The target was a NIL domain-containing protein: MTKKRVHLTFTGKLTEEPILWQLSQTFDLVFNIRQADFTEGIGWIMAELEGEPQSLENGIEWLEARGVHVAPIEQDIVS

The starting antibody Fv, numbered sequentially along each chain, was: VH: EVQLVESGGGLVQPGGSLRLSCAASGFSFSSNRMNWVRQAPGKGLEWVGQIFLKVTDYTTHYAESVKGRFTISRDDSKNSLYLQMNSLKTEDTAVYYCARSSGTFRSDLYWGQGTTVTVSS VL: DIVMTQTPLSLSVTPGQPASISCKSSQSLQVGPDLIYLNWVLQKPGQSPQRLIYEGSKRASGVPDRFSGSGSGTDFTLKISRVEAEDVGVYYCMQSLILYTFGQGTKLEIK

Backbone model:
């Protein structure tokens, strides 16, 4: 189990979709929201994602493919 | 060393089709998102589209100017990226670059050397 | 669509002198506390493009510290403190917030 703190950026219609719920249904990941701000047409979330390293990588790739930008905030021991 | 080598460019008439290839080496191709970017003669750079990894079922995105006409695909077993161009227009004339994208900000692009496509009567 | 506008489109600089290039976006590229989706790319003569600056101000690996980026929101600047002969080429700003869009380019020449 590894934790990563990430900044998620949502644009356009993505701000209205249940992306985090879909992520949790598709991958074995737990998330904990630390901060969020959503306005018309743009939103961001600062969250911690926790899971096996491969699940984290796959989840991040899935988010990016959907158009959600994922930026790391803090390094874990491995990174 | 990382290498991206584009091929398949040439002269084609409007309405025609052409398939570009990009051979990758020196990195884990299957672990990297790939892009096509073009540059018309005497003009600036224009992003064409991208393809993601197998875990996303190879999700693709396209610029509006090419959507419906161009298709990006990849073969991870051959370390190869492809661009199928259909219904070509004279405004598609350009040098086409393949580019690896990595990093957390979509901004870490590593570019190939380009292949030239000319669409004219 | 995010439109990227560069000025000037052409720049002639005496070696050793500073240079400055402006880039404006049609909408904010700053999201959240400190994330800026503005990048600078250089295409040297006869070469493929290469990344210079990301996140508005961070230098890519191997980029000399005479290159600096600044700005926020919709207004961004690339500065070269002392232009060298190897710096000739076309400089592009690029947004990466909604897909990718490039500015028109600024051609830098030595006079």
């Amino acid at each position: 189990m590894t934790k990563k703190r990430v900044h998620l950026t949502f644009t356009g219609k993505l701000t209205e979709e249940p992306i985090l719920w879909q992520l949790s249904q598709t991958f074995d990941l737990v998330f904990n929201i630390r901060q969020a701000d959503f306005t018309e047409g743009i939103g961001w979330i600062m969250a911690e994602l926790e899971g096996e390293p491969q699940s984290l990588e796959n989840g991040i790739e899935w988010l990016e493919a959907r158009g959600v930008h994922v930026a790391p905030i803090e390094q874990d021991i491995v990174s | 060393e990382v290498q991206l080598v584009e091929s398949g460019g040439g002269l084609v008439q409007p309405g025609g089709s052409l398939r570009l290839s990009c051979a990758a080496s020196g990195f884990s191709f299957s672990s990297n998102r790939m892009n096509w970017v073009r540059q018309a003669p005497g003009k600036g750079l224009e992003w064409v589209g991208q393809i993601f990894l197998k875990v996303t079922d190879y999700t693709t995105h396209y610029a509006e100017s090419v959507k419906g006409r161009f298709t990006i695909s990849r073969d991870d077993s051959k370390n190869s990226l492809y661009l199928q161009m259909n219904s070509l227009k004279t405004e598609d004339t350009a040098v086409y670059y393949c580019a690896r994208s990595s990093g957390t900000f979509r901004s870490d692009l590593y570019w190939g050397q380009g292949t030239t496509v000319t669409v004219s009567s | 669509d995010i439109v990227m506008t560069q000025t000037p489109l052409s720049l002639s600089v005496t070696p050793g002198q500073p240079a400055s290039i402006s880039c404006k976006s049609s909408q904010s590229l700053q999201v959240g506390p400190d994330l800026i989706y503005l990048n600078w790319v250089l295409q040297k003569p006869g070469q493929s493009p290469q990344r210079l600056i990301y996140e508005g101000s961070k230098r890519a690996s191997g980029v000399p510290d005479r290159f600096s980026g600044s700005g926020s929101g919709t207004d961004f600047t690339l500065k070269i403190s002392r232009v060298e002969a190897e710096d000739v080429g076309v400089y592009y700003c690029m947004q990466s917030l909604i897909l990718y869009t490039f500015g028109q380019g600024t051609k830098l020449e030595i006079k």

All structures and binding effects described here were predicted by computation, not measured.

## Design 1: L53Y+T104L+F105W

Heavy-chain L53Y+T104L+F105W was predicted to impair binding relative to the starting antibody, which remained the reference. Leu104 kept threonine's contact with target Pro72, and Trp105 covered both Ala71 and Pro72. However, Tyr53 lost leucine's packing against target Glu61, and heavy-chain Arg33 lost its salt bridge to that glutamate, possibly outweighing the larger ring's reach.

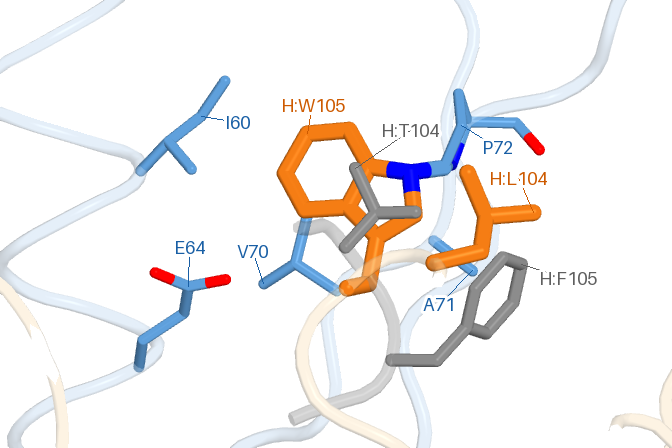
Heavy-chain F105W and T104L near target Ala71 and Pro72, with old side chains gray, new ones orange and target residues blue. Only one of the repeated predictions is pictured each time, with dashes for its possible hydrogen bonds; the text goes by what most predictions agree on, which may be fewer bonds.

## Design 2: S31E+T104V+Y37F

Heavy-chain S31E+T104V with light-chain Y37F left predicted binding about the same and was not kept. Position 31 stayed off the target, and Val104 let go of target Pro72. Phe37 still lay against target Thr9 and His69 but lacked the hydroxyl that had hydrogen-bonded to Thr9. Neither lost contact appeared essential.

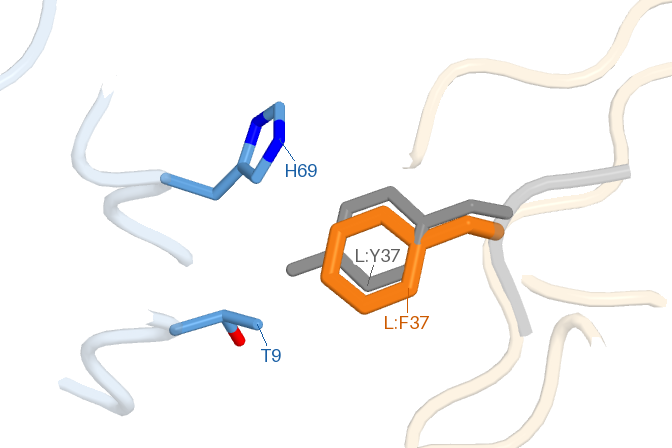
Light-chain Y37F beside target Thr9 and His69.

## Design 3: F52Q+F105Y+R106S

Heavy-chain F52Q+F105Y+R106S brought no clear predicted change, so the reference stood. Gln52 lost the ring's packing against target Glu64 and Ala65, Ser106 gave up arginine's salt bridge and hydrogen bond to Glu64, and Tyr105 stayed on target Ala71. The antibody shifted, and new contacts with target Ile42, Ala65 and Arg66 may have compensated.

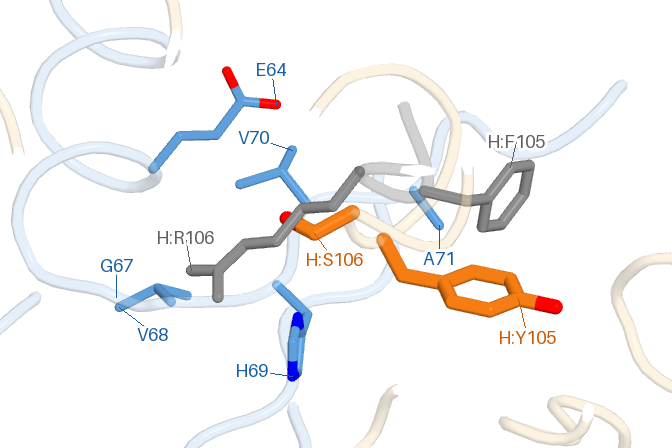
Heavy-chain R106S and F105Y near target Glu64, His69 and Ala71.

## Design 4: D34I

Light-chain D34I was roughly neutral for predicted binding and was not adopted. Aspartate had made no steady contact, whereas isoleucine rested against target His7. That added packing apparently counted for little in this pose.

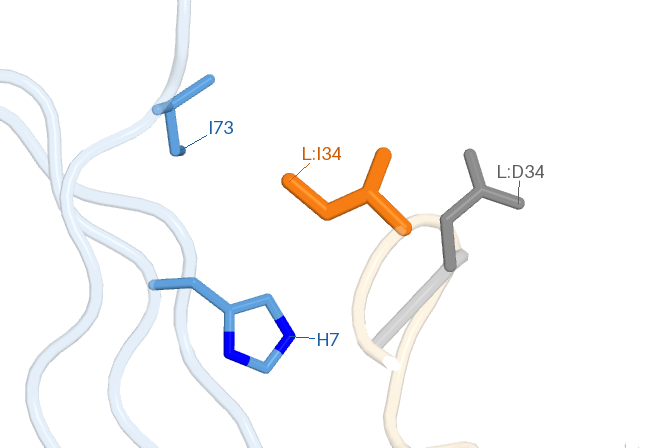
Light-chain D34I with target His7 and Ile73.

## Design 5: V55Y

Heavy-chain V55Y was predicted to destabilize the complex severely. Valine had fitted against target Asn58 and Glu61, where a bulky tyrosine may have lacked room. The variant could not be placed reliably on the target, so crowding remained only an inference.

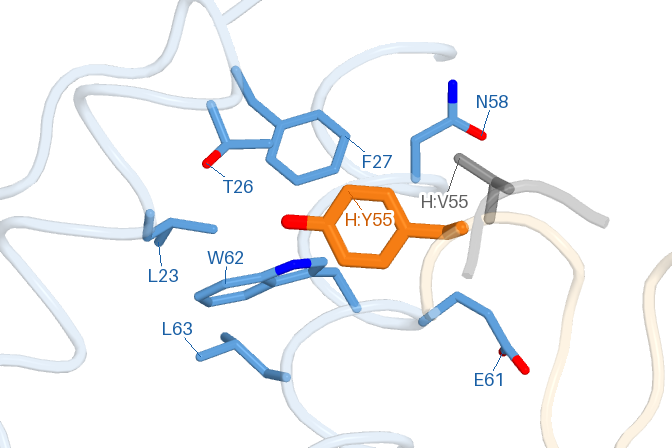
Heavy-chain V55Y laid onto the reference pose, near target Asn58, Glu61 and Trp62.

## Design 6: R106N

A large predicted loss followed heavy-chain R106N. Arginine had formed a salt bridge with target Glu64, hydrogen-bonded to its backbone and leaned on His69. The shorter, neutral asparagine yielded no trustworthy pose. Those contacts probably helped anchor the starting arrangement, although serine had been tolerated in design 3, with other mutations and a shifted pose.

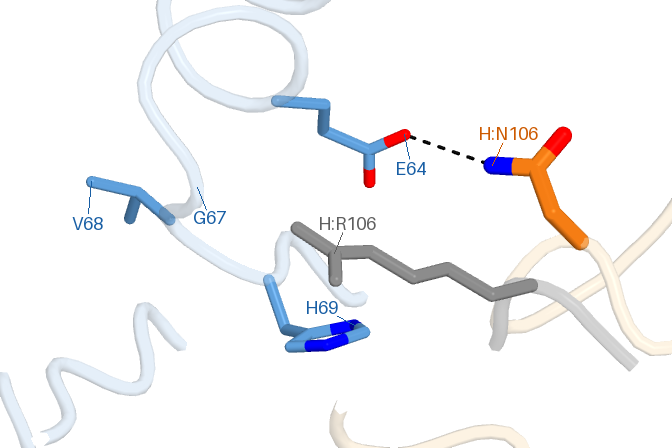
Heavy-chain R106N near target Glu64 and His69.

## Design 7: R33F+F105Y+D34I

Heavy-chain R33F+F105Y with light-chain D34I produced a predicted gain and became the reference. Phe33 traded arginine's salt bridges to target Glu61 and Glu64 for packing on Ala65, whose methyl group suits a nonpolar partner. In the shifted pose, light-chain Ile34 reached both target His7 and Ile73, and light-chain Val31 gained a backbone hydrogen bond to His7. Heavy-chain Tyr105, meanwhile, lost contact with target Ala71. The new fit may explain the gain, but no single mutation could be credited.

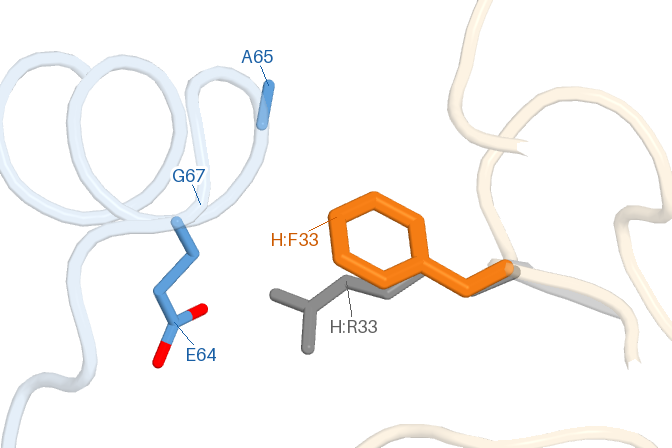
Heavy-chain R33F near target Glu64, Ala65 and Gly67, with the old binder laid onto the new pose.

## Design 8: G103P

Heavy-chain G103P was predicted to stabilize the complex and was carried forward. Glycine had only grazed target Glu64 and His69. Proline packed against Glu64, as the neighboring heavy-chain Thr104 now did too. The proline ring supplied extra surface and may also have stiffened CDR-H3 in a useful shape.

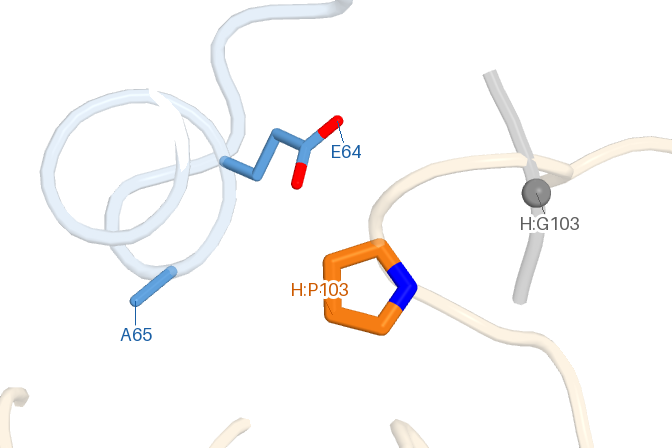
Heavy-chain G103P near target Glu64 and Ala65, with the old binder laid onto the new pose.

## Design 9: T104G

Heavy-chain T104G led to a predicted loss. Threonine had both packed against and hydrogen-bonded to target Glu64, which glycine scarcely reached. Hydrogen bonds elsewhere rearranged, and heavy-chain Tyr105 gained packing on target Val70 and Ala71. This apparently could not offset the missing side chain or a more flexible loop.

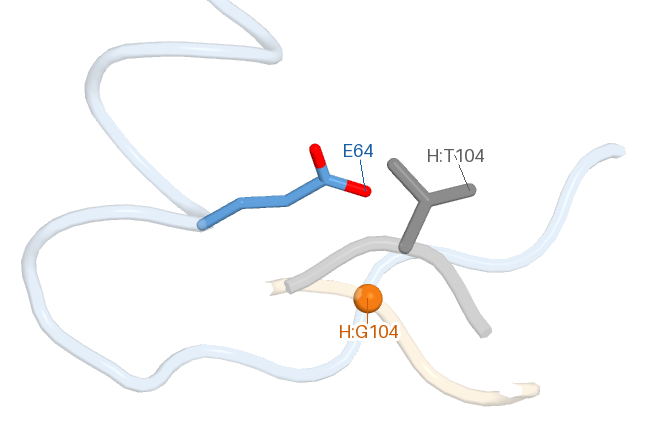
Heavy-chain T104G beside target Glu64.

## Design 10: F52Q+L109F+L35A

Heavy-chain F52Q+L109F with light-chain L35A was predicted to improve binding, making it the new reference. The contacts offered little explanation. Gln52 lost touch with target Gly67, position 109 stayed off the interface, and Ala35 gave up leucine's packing on target His7 and Ala71. Heavy-chain Thr104 and Arg106 also lost hydrogen bonds. In return, heavy-chain Val55 settled against target Ala65 and Tyr105 against target Ala71, perhaps using room freed by the smaller side chains.

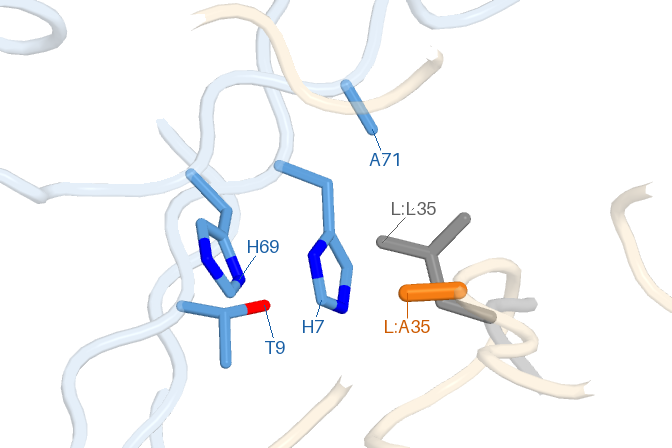
Light-chain L35A among target His7, Thr9, His69 and Ala71.

## Design 11: I34D

The light-chain reversion I34D was predicted to impair binding, so isoleucine stayed. Aspartate lost the packing against target His7 and Ile73, and heavy-chain Tyr105 slipped off target Ala71, although heavy-chain Thr104 and Arg106 regained their hydrogen bonds. This isolated a benefit of Ile34 that design 4 had not shown, plausibly because the side chain only reached the nonpolar target Ile73 in the newer pose.

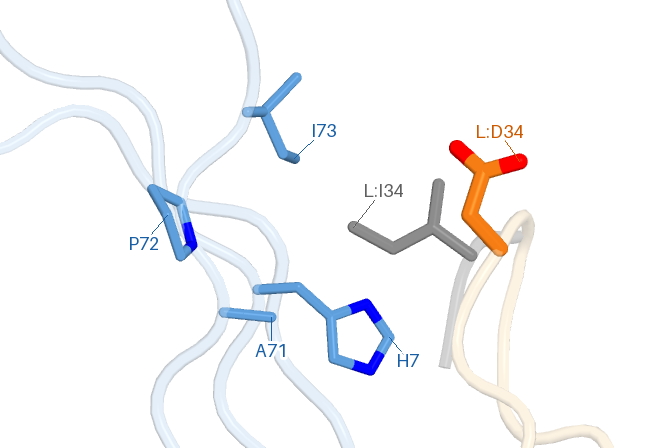
Light-chain I34D near target His7, Ala71 and Ile73.

## Design 12: Y37F

Predicted binding hardly moved with light-chain Y37F, and the reference kept its tyrosine. Phenylalanine lost the hydrogen bonds to target Thr9 and His69 but still packed on both. The hydroxyl seemed dispensable, though hydrogen bonds regained by heavy-chain Thr104 and Arg106 could have masked a cost.

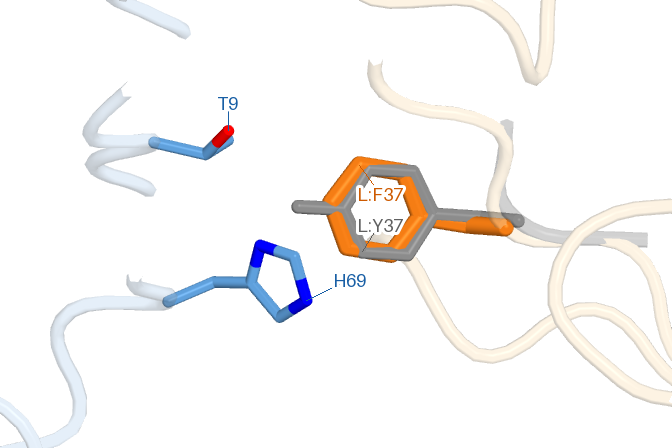
Light-chain Y37F against target Thr9 and His69.

## Design 13: L53F+T56N+Y105I

Heavy-chain L53F+T56N+Y105I caused a large predicted loss. Phe53 preserved leucine's contact with target Ala65, but Asn56 lost threonine's packing on target Arg66, and Ile105 held target Ala71 without reaching Val70. Thinner packing at both sites may have contributed, but the mutations' effects could not be separated.

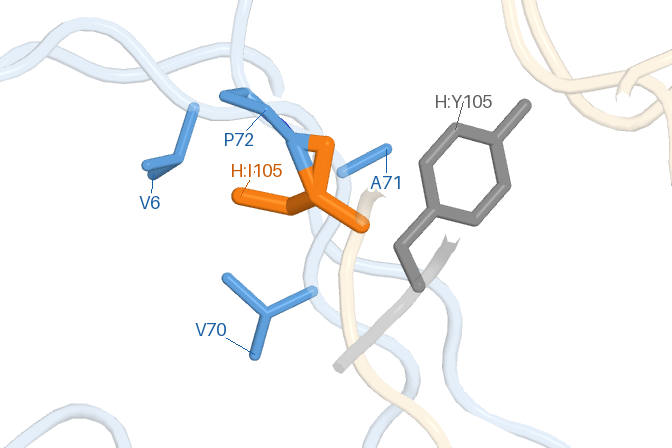
Heavy-chain Y105I near target Val70 and Ala71, with the old binder laid onto the new pose.

## Design 14: L53V+Y105M+Y37S

Heavy-chain L53V+Y105M with light-chain Y37S was predicted to destabilize the complex sharply. The shorter Val53 only brushed target Ala65, Met105 left target Val70 and Ala71, and Ser37 lost both packing and hydrogen bonds at target Thr9 and His69. Compared with Y37F, this hinted that the ring mattered, although the heavy-chain mutations could equally have been responsible.

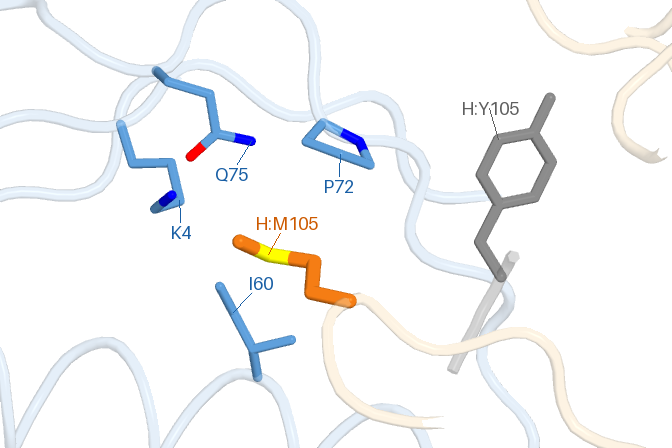
Heavy-chain Y105M with target Ile60, Pro72 and Gln75, the old binder laid onto the new pose.

## Design 15: V55I+T104I+Y105F

Heavy-chain V55I+T104I+Y105F resulted in a predicted loss. Ile55 extended its packing from target Ala65 to Trp62 and Arg66, and Ile104 stayed against target Glu64. However, Phe105 lost target Val70 and Ala71, and light-chain Tyr37 lost its hydrogen bond to target His69. The losses along the strand may have outweighed the extra contact on the helix.

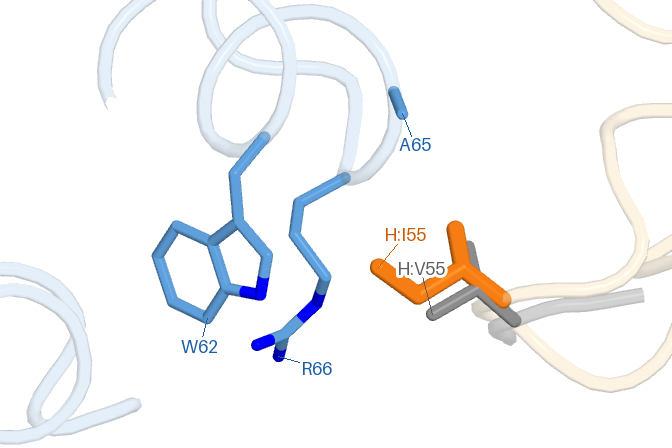
Heavy-chain V55I beside target Trp62, Ala65 and Arg66.

## What the predictions favored

Design 10 finished best, with a confidently modelled interface and a large predicted gain over the start. It carried heavy-chain R33F+F52Q+G103P+F105Y+L109F and light-chain D34I+L35A.

Its sequence was: VH: EVQLVESGGGLVQPGGSLRLSCAASGFSFSSNFMNWVRQAPGKGLEWVGQIQLKVTDYTTHYAESVKGRFTISRDDSKNSLYLQMNSLKTEDTAVYYCARSSPTYRSDFYWGQGTTVTVSS VL: DIVMTQTPLSLSVTPGQPASISCKSSQSLQVGPIAIYLNWVLQKPGQSPQRLIYEGSKRASGVPDRFSGSGSGTDFTLKISRVEAEDVGVYYCMQSLILYTFGQGTKLEIK

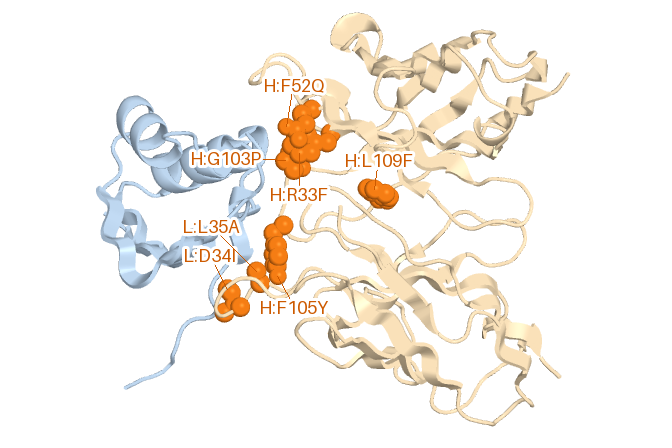
The final complex, with the target pale blue, the binder pale orange and side chains that differ from the start as orange spheres.

The predictions favored close packing across the target's strands and helix, even at the expense of the original salt bridges. On the strand side, light-chain Val31 covered target Thr9, Ile42 and Trp44, while light-chain Pro33 met Trp44 and Met46, though neither position was varied. Light-chain position 34 favored nonpolar isoleucine against target His7 and Ile73, and either tyrosine or phenylalanine served at position 37 over target Thr9 and His69.

On the helix side, the best model placed the modestly sized heavy-chain Leu53, Val55 and Thr56 against target Ala65 and Arg66, with heavy-chain Pro103 and Thr104 against Glu64. Heavy-chain Tyr105 covered target Val70 and Ala71. Every design replacing that tyrosine fared worse, but each also carried other mutations.

In the newer pose, the predictions argued against aspartate at light-chain 34 and glycine at heavy-chain 104. In the starting pose, they strongly disfavored bulky tyrosine at heavy-chain 55 and asparagine in place of heavy-chain Arg106. They also rewarded revisiting a neutral mutation once the pose had moved, as light-chain D34I showed.